# Shaping a minibinder for an NTF2 family protein

Our target is a nuclear transport factor 2 (NTF2) family protein from Bacteroidota, or possibly one domain of it.

Target sequence: MTKTEIAKAFSNGEFELTFQYLADNVLWTVVGENYFDCKKAVMNNCEQVSSYFKSVTTNFKMTNMIADNNLVAVCGTAEFIRDDKKANFVSACDVYEFNGNNKLQTITSYCIQEKNRISE

The site lies between helices and strands, and it mixes aromatic side chains with polar and charged ones. We approach it with a helical minibinder of 76 residues.

Starting design: MASRYFTVIIQEVEQASLDEKFERFEYVLRRIEEVIERLRSGGGSGEDRRVDEQQLRMLLRMAEKMAEIIEEALRQ

Structure prediction before any mutation:
């Protein structure tokens, strides 16, 4: 997979496609919330996220992607709908840094709740 | 955008009935207890302990936010 393919897959929750590309000492920071500072910790959080999203309908929309050298930024919005039809909206930007072995070395996620957006 | 797990959970708790807010809070507290049991038992690898420590940190932040949401709901 290319750097942009790996970044898109991770941002879209297709985590298993990306596990082979994680550096052993990868650092995933969700700014203001938490961090995961080894491959096993990142994979564990990915598994919890995947389990959670099996219970909801997800409408992901990528608004921008910027790639330069070893850096990829993926920006977008996501709508999450559970069976009770309440919508949750998030705006996000994920920044990916690849190391010299083409492995993900850092992942920095900025996530903002959109309280006033209503799904059409 | 699947990395938004924490934020989506908090949004759902904000929108939930008071009874559901308490149910979600109690669930998080049970998860915290489970992680503490694993940490107290010891014996895992350094990586296993890191995973549990980071899991505990996330759960504690969830619990803190849920308590704030419940407190706000009770004032109404």
């Amino acid at each position: 997979m290319t750097k942009t393919e790996i970044a898109k897959a991770f941002s879209n929750g297709e985590f298993e496609l990306t596990f082979q590309y994680l550096a052993d000492n990868v650092l995933w920071t969700v700014v203001g919330e938490n961090y995961f500072d080894c491959k096993k910790a990142v994979m564990n959080n990915c598994e919890q996220v995947s389990s959670y999203f099996k219970s909801v309908t997800t409408n992901f929309k990528m608004t921008n992607m910027i790639a330069d050298n070893n850096l990829v930024a993926v920006c977008g919005t996501a709508e999450f709908i559970r069976d009770d039809k309440k919508a949750n909206f998030v705006s996000a930007c994920d920044v990916y840094e690849f190391n010299g072995n083409n492995k993900l070395q850092t992942i920095t996620s900025y996530c903002i709740q959109e309280k006033n957006r209503i799904s059409e | 955008m699947a990395s938004r797990y924490f934020t989506v959970i908090i949004q759902e708790v904000e929108q939930a009935s008071l009874d559901e807010k308490f149910e979600r809070f109690e669930y998080v507290l049970r998860r915290i207890e489970e992680v503490i049991e694993r940490l107290r038992s010891g014996g895992g690898s350094g990586e296993d302990r890191r995973v549990d420590e980071q899991q505990l940190r996330m759960l504690l932040r969830m619990a803190e936010k849920m308590a704030e949401i419940i407190e706000e709901a009770l004032r109404q």

The binder's N-terminus and first helix lie against target F60, Y52 and F80, while its third helix runs along target residues 33 to 48. Every structure here is computed, and so is every verdict on whether binding rises, falls or holds; nothing is measured. Mutations are always in the binder, and each variant is compared with the working design, the best one so far.

## 1. I9L/E12G

We begin with I9L/E12G, which is less likely to bind, by the model. Binder I9 rests on target Y52, while binder E12 hydrogen-bonds to that tyrosine and forms a salt bridge with target R82. Glycine can do neither and tends to weaken helices. That may explain the loss, but the variant cannot be placed reliably, so we keep the starting design.

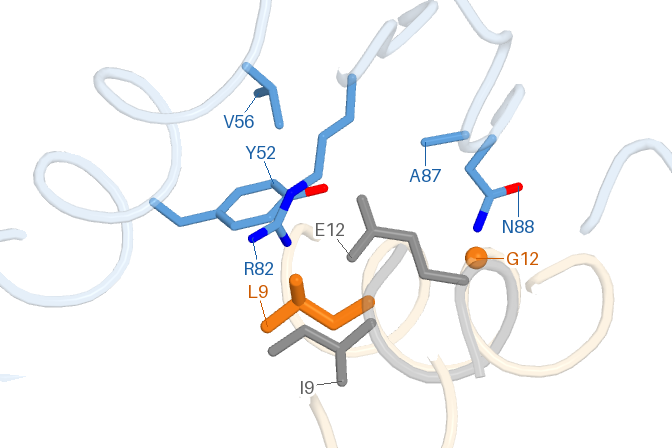
E12G and I9L near target Y52 and R82, with old side chains in gray, new ones in orange and target residues in blue. Here and below, any dashes link polar atoms that lie close in one sampled model; the discussion ignores those that don't recur across predictions.

## 2. Y5F/D48H/R57L

Y5F/D48H/R57L is expected to reduce affinity. It removes the hydroxyl from binder Y5, which lies on target V49 and Y52, the charge that pairs with target K40, and the side chain that hydrogen-bonds to target N34 and Y35. With the binding geometry uncertain, we cannot say which matters.

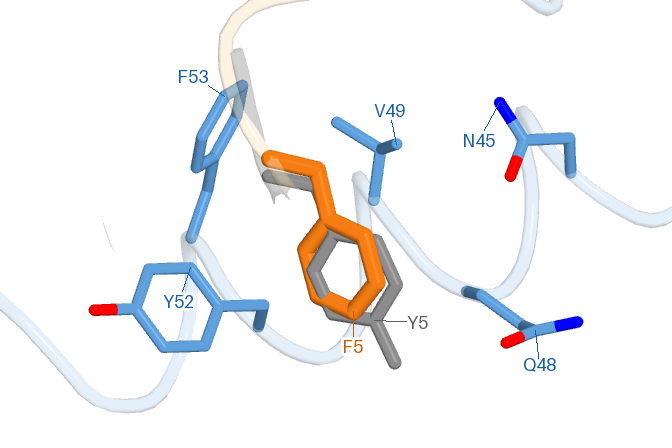
Y5F beside target Q48, V49 and Y52.

## 3. V8E/R31L/R50Y

With V8E/R31L/R50Y, predicted affinity is essentially unchanged. Binder E8 keeps valine's contact with target F80 and reaches F53, although a charge seems an awkward partner for these rings. Binder Y50 gains a hydrogen bond to target D37 as binder Q54 loses one, and position 31 still only grazes target Q48. We carry nothing forward.

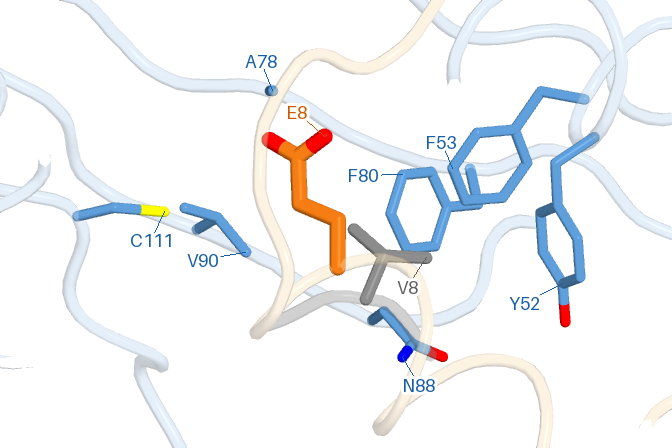
V8E among target Y52, F53 and F80.

## 4. R31Y/E47K/D48Y

R31Y/E47K/D48Y is far less likely to bind, by the model. Binder E47 and D48 both sit against target K40, with D48 forming a salt bridge. Removing both acids and adding a lysine plausibly turns attraction into repulsion, though there is no trustworthy complex to confirm it.

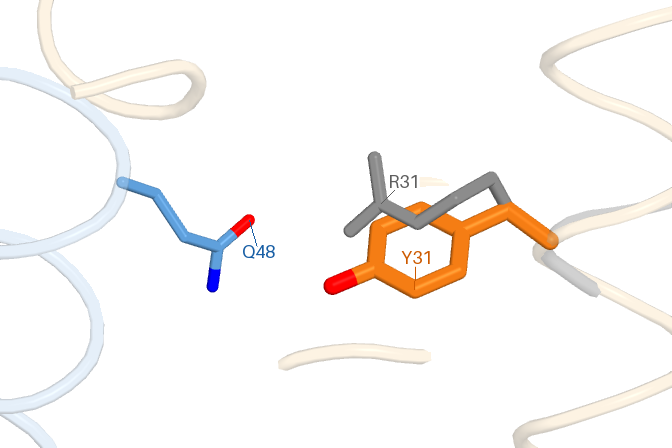
R31Y near target Q48, with the variant laid onto the earlier design's pose.

## 5. E12N/D48Y/R57Q/M58L

We expect a large drop in affinity from E12N/D48Y/R57Q/M58L. The salt bridges to target R82 and K40 both lose their acidic partner, a likely cost. The other mutations alter residues near target N34, and their share is unknown because the variant's placement is unresolved.

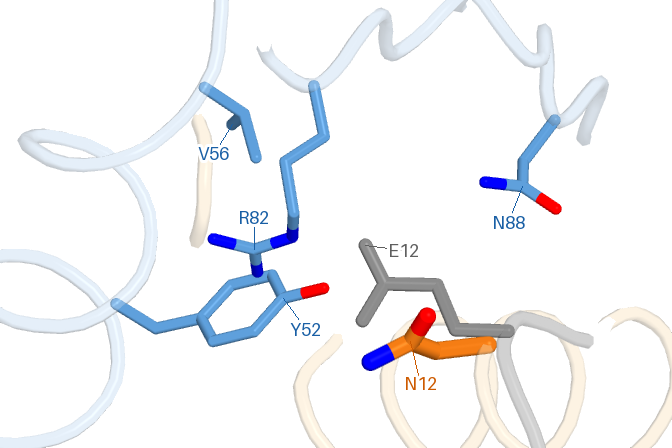
E12N near target Y52 and R82, with the variant overlaid on the earlier design's pose.

## 6. R4H/I9V/Q11N

R4H/I9V/Q11N is about as likely to bind as the working design, by the model. Binder H4 gives up arginine's salt bridge to target D94 but keeps V90 and C111 and adds A92. Binder V9 still touches target Y52, and binder N11 gains hydrogen bonds to target Q113 and the A87 backbone. The D94 bridge thus appears replaceable.

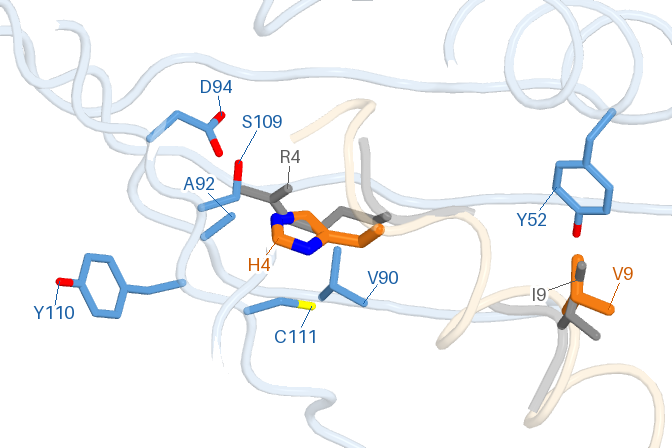
R4H and I9V with target Y52, V90, A92, D94 and C111.

## 7. E12G/Q54T/R61P

Predicted affinity falls with E12G/Q54T/R61P. Binder E12 again loses its side chain, the residue that hydrogen-bonds to target D37 is shortened, and a proline enters the third helix near target E33. Any of these could hurt, and the model offers no dependable arrangement to inspect.

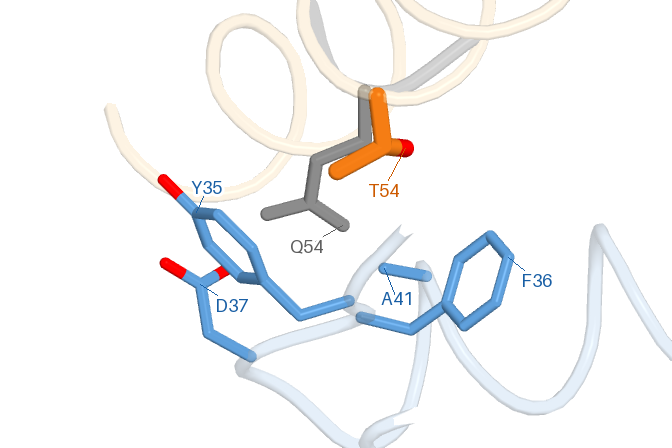
Q54T beside target Y35, F36 and D37.

## 8. E14Q/Q54M

E14Q/Q54M is expected to leave affinity about where it is. Position 14 is marginal in both designs. Binder M54 lies against target F36 and D37 without glutamine's hydrogen bonds, suggesting that nonpolar contact can stand in for them.

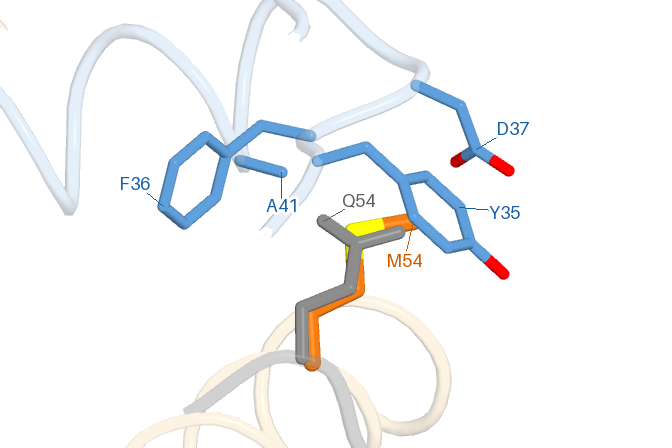
Q54M beside target F36 and D37.

## 9. Q11A/Q55H/R61H

The model sees no real change in binding for Q11A/Q55H/R61H. Binder A11 still touches target N88 and Q113, so a long side chain seems unnecessary there. The histidines preserve the hydrogen bonds to target Q48 and the E33 backbone. The starting design remains our working design.

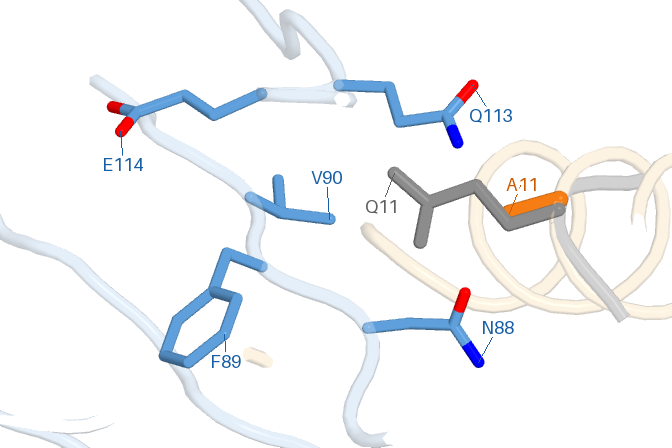
Q11A beside target N88 and Q113.

## 10. R4M/Q15N/S17D

R4M/Q15N/S17D is expected to enhance affinity. Binder R4 touched target V90 and C111 and paired with D94; methionine instead nestles among target F60, T77, A78, F80, V90 and A92. A flexible, nonpolar chain suits this largely hydrophobic pocket and is the likeliest explanation, though it is not tested alone. Binder N15 loses glutamine's hydrogen bonds, and D17 makes no lasting contact. This becomes the working design.

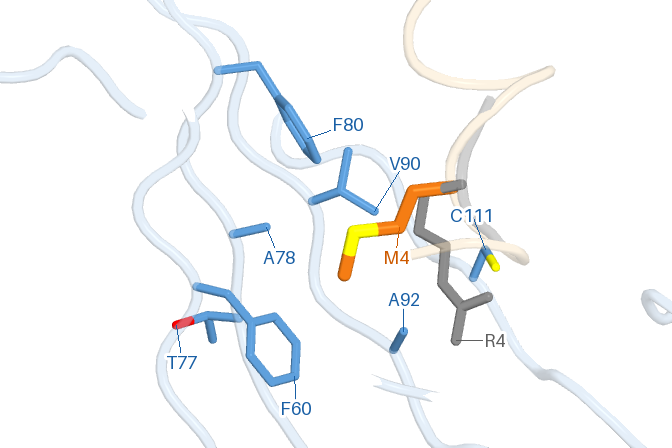
R4M among target F60, A78, F80, V90 and A92.

## 11. Y5F/E12D/E14D

Y5F/E12D/E14D is less likely to bind, by the model. Binder F5 keeps target V49 and Y52, and binder D12 keeps its links to target Y52 and R82. Position 14, however, loses the hydrogen bond to target Q113 that it makes in the working design, and binder R24 and R31 lose theirs to target Y52 and Q48. These peripheral losses may add up.

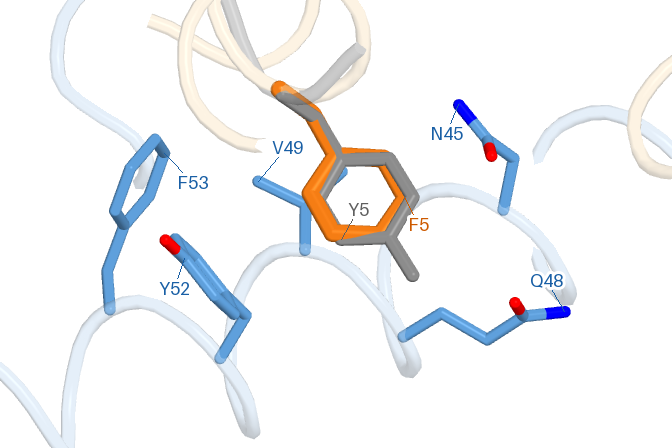
Y5F with target V49, Y52 and F53.

## 12. Y5R/F6I/E47R

Y5R/F6I/E47R is expected to reduce affinity sharply. It replaces the ring on target V49 and Y52 with a charge, trims the side chain on target E33, and puts a positive residue beside target K40. The two arginines look the most suspect, but no credible complex emerges.

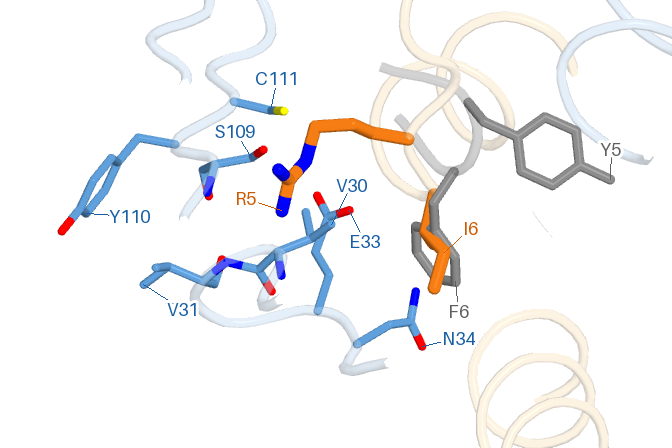
Y5R and F6I, with target V30, E33 and C111 drawn and the variant laid onto the earlier design's pose.

## 13. F6V/R57Q/R61H

By the model, F6V/R57Q/R61H is more likely to bind, and we adopt it. Binder V6 and H61 stay against target E33, though arginine's backbone hydrogen bonds go. Binder Q57 touches target N34 as well as Y35, and binder E14 gains a salt bridge with target K115. These modest shifts do not clearly explain the gain. Notice that R57Q also appeared in variant 5: a mutation cannot be judged apart from its companions.

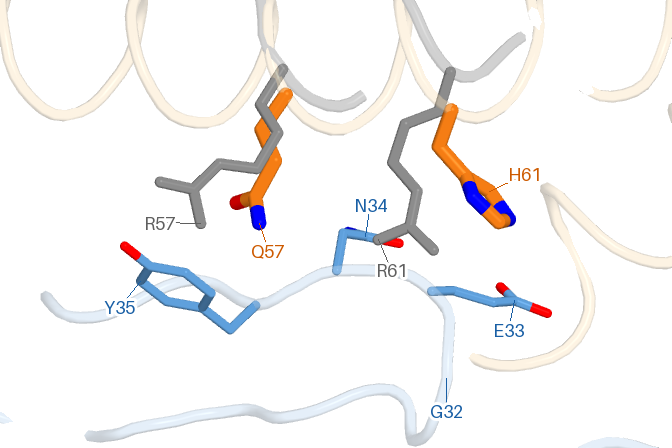
R61H and R57Q along target G32, E33, N34 and Y35.

## 14. A2S/S3K

For A2S/S3K, the model predicts much weaker binding. Binder A2 touches target F15, W28 and V49, and the more polar serine loses V49. Binder K3 replaces a hydrogen bond to target D94 with a salt bridge and spreads onto A92, S109 and C111, while binder M4 loses target A92. Lysine may be crowding its neighbor in the pocket.

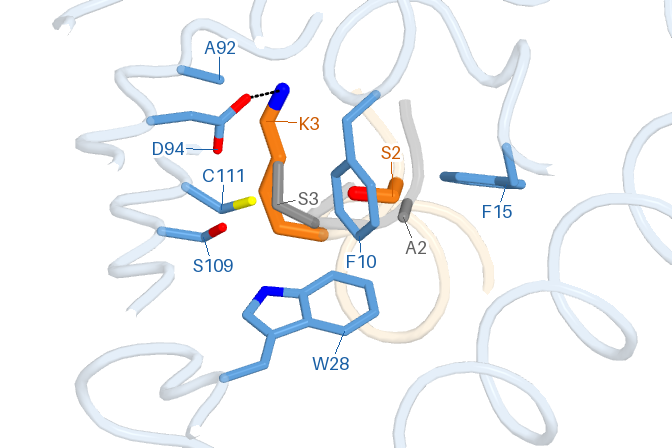
S3K and A2S near target F15, W28, A92 and D94.

## 15. M1Y/R31H

M1Y/R31H is expected to lower affinity. Binder Y1 keeps the backbone bond to target S11 and reaches M62, V74 and G76, but leaves F53. Binder M4 again loses target A92, and binder H31 drops arginine's hydrogen bond to target Q48. The ring's wider reach apparently does not repay these losses.

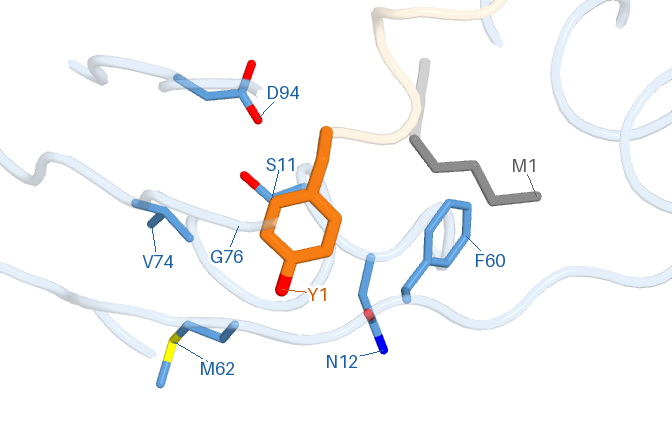
M1Y among target S11, F60, M62, V74 and G76.

## 16. S3G/V8A/Q11G/Q54L

S3G/V8A/Q11G/Q54L is more likely to bind, by the model, and becomes the working design. The glycines give up a hydrogen bond to target D94 and close contact with N88 and Q113. Binder A8 keeps target F80, trades F53 for Y52, and makes a backbone hydrogen bond to N88. Smaller residues may let the helix settle closer. Binder L54 sheds the hydrogen bonds to target D37 but stays on Y35 and F36, good partners for leucine.

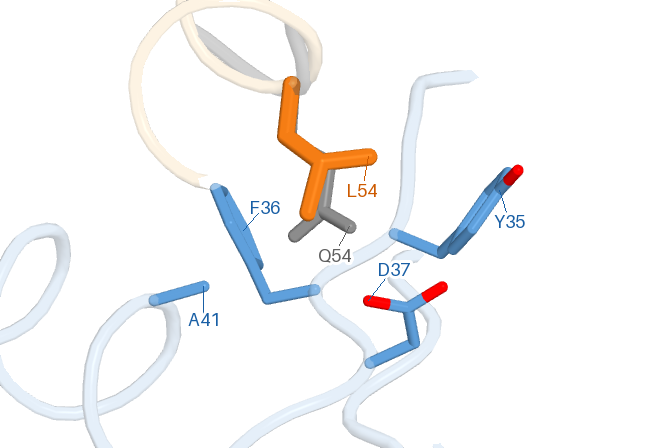
Q54L against target Y35 and F36.

## 17. A2V/E14K/R50Q

A steep loss of affinity is predicted for A2V/E14K/R50Q. Binder V2 adds contacts with target S11 and F53, but binder M4 loses target T77 and A92, perhaps displaced by the extra bulk. Binder K14 forfeits the links to target Q113 and K115. Binder Q50 keeps only a hydrogen bond to target D37, where arginine formed a salt bridge and also bonded to Y35.

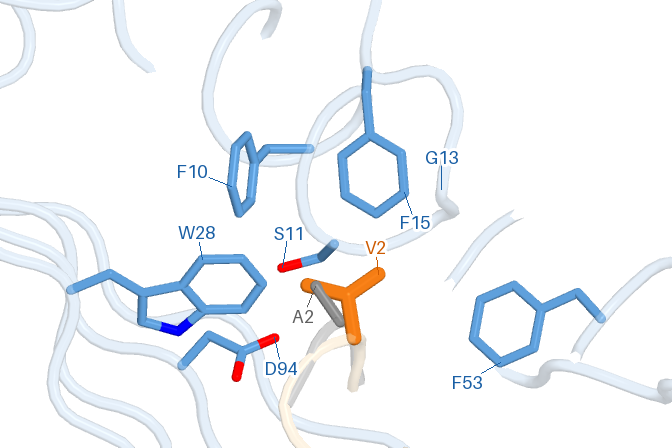
A2V among target F10, F15, W28 and F53.

## 18. R24M/F25Y/R50K/L54Q

R24M/F25Y/R50K/L54Q is less likely to bind, by the model, even though it removes a positive charge near target R82 and restores binder Q54's hydrogen bonds to target D37. Binder K50 keeps the salt bridge to target D37 but loses the hydrogen bond to Y35. Neither M24 nor Y25 holds a target contact, so effects within the binder may also contribute.

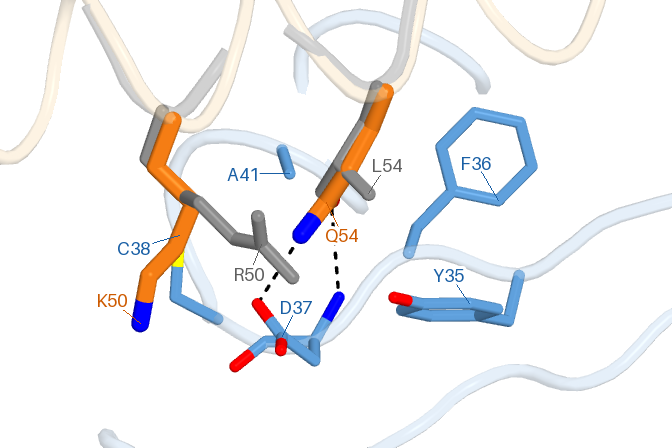
L54Q and R50K near target Y35, F36 and D37.

## 19. M1K/G11A

M1K/G11A is expected to enhance affinity, and we keep it. Binder K1 trades a backbone hydrogen bond to target D94 for one to S11, and lies along N12, F53 and F60, where its hydrocarbon stem can meet the rings. Binder A11 restores contact with target N88 and Q113 and should favor the helix more than glycine does. Binder M4 gains target F53 and F60 while losing F80. Either mutation could be responsible.

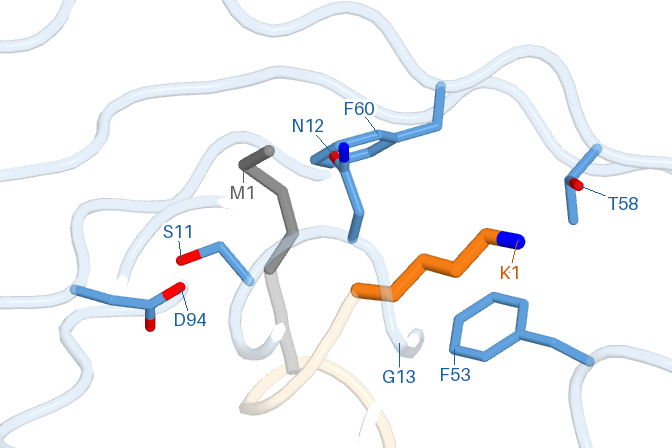
M1K beside target S11, N12, F53 and F60.

## What this target wants

Variant 19 is the best design overall, carrying forward the changes from variants 10, 13 and 16. By the model, it is far more likely to bind than the starting design, and its interface is predicted with confidence.

Final design: KAGMYVTAIIAEVENADLDEKFERFEYVLRRIEEVIERLRSGGGSGEDRRVDELQLQMLLHMAEKMAEIIEEALRQ

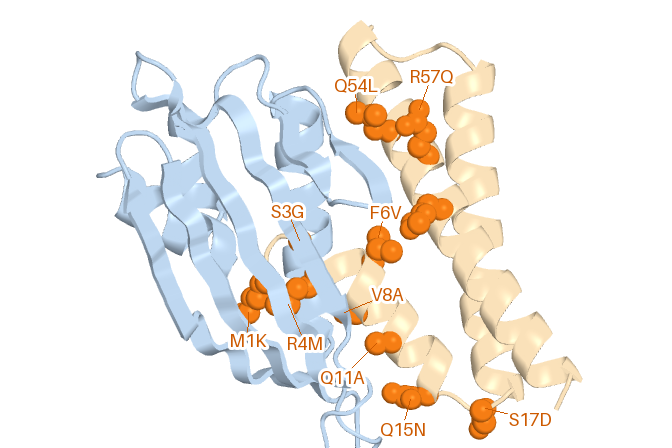
The final complex, with the target in pale blue, the binder in pale orange and side chains that differ from the start as orange spheres.

Since mutations always came in groups, the preferences at single positions are inferences. The predictions favor a snug N-terminus: binder positions 1 and 2 bonded through their backbone to target S11, alanine at 2 against target F10, F15 and W28, little bulk at 3, and methionine at 4 in the pocket around target F60 and A92. Along the first helix, they favor tyrosine at 5 on target V49 and Y52, small residues at 8 and 11, and glutamates at 12 and 14 facing target R82 and K115.

On the third helix, they favor an acid at 48 for target K40, arginine at 50 for target Y35 and D37, and leucine at 54 on target Y35 and F36. They disfavor positive charge facing target K40 or K115, the loss of binder E12, and N-terminal bulk that adds contacts of its own while pulling binder M4 away from target A92.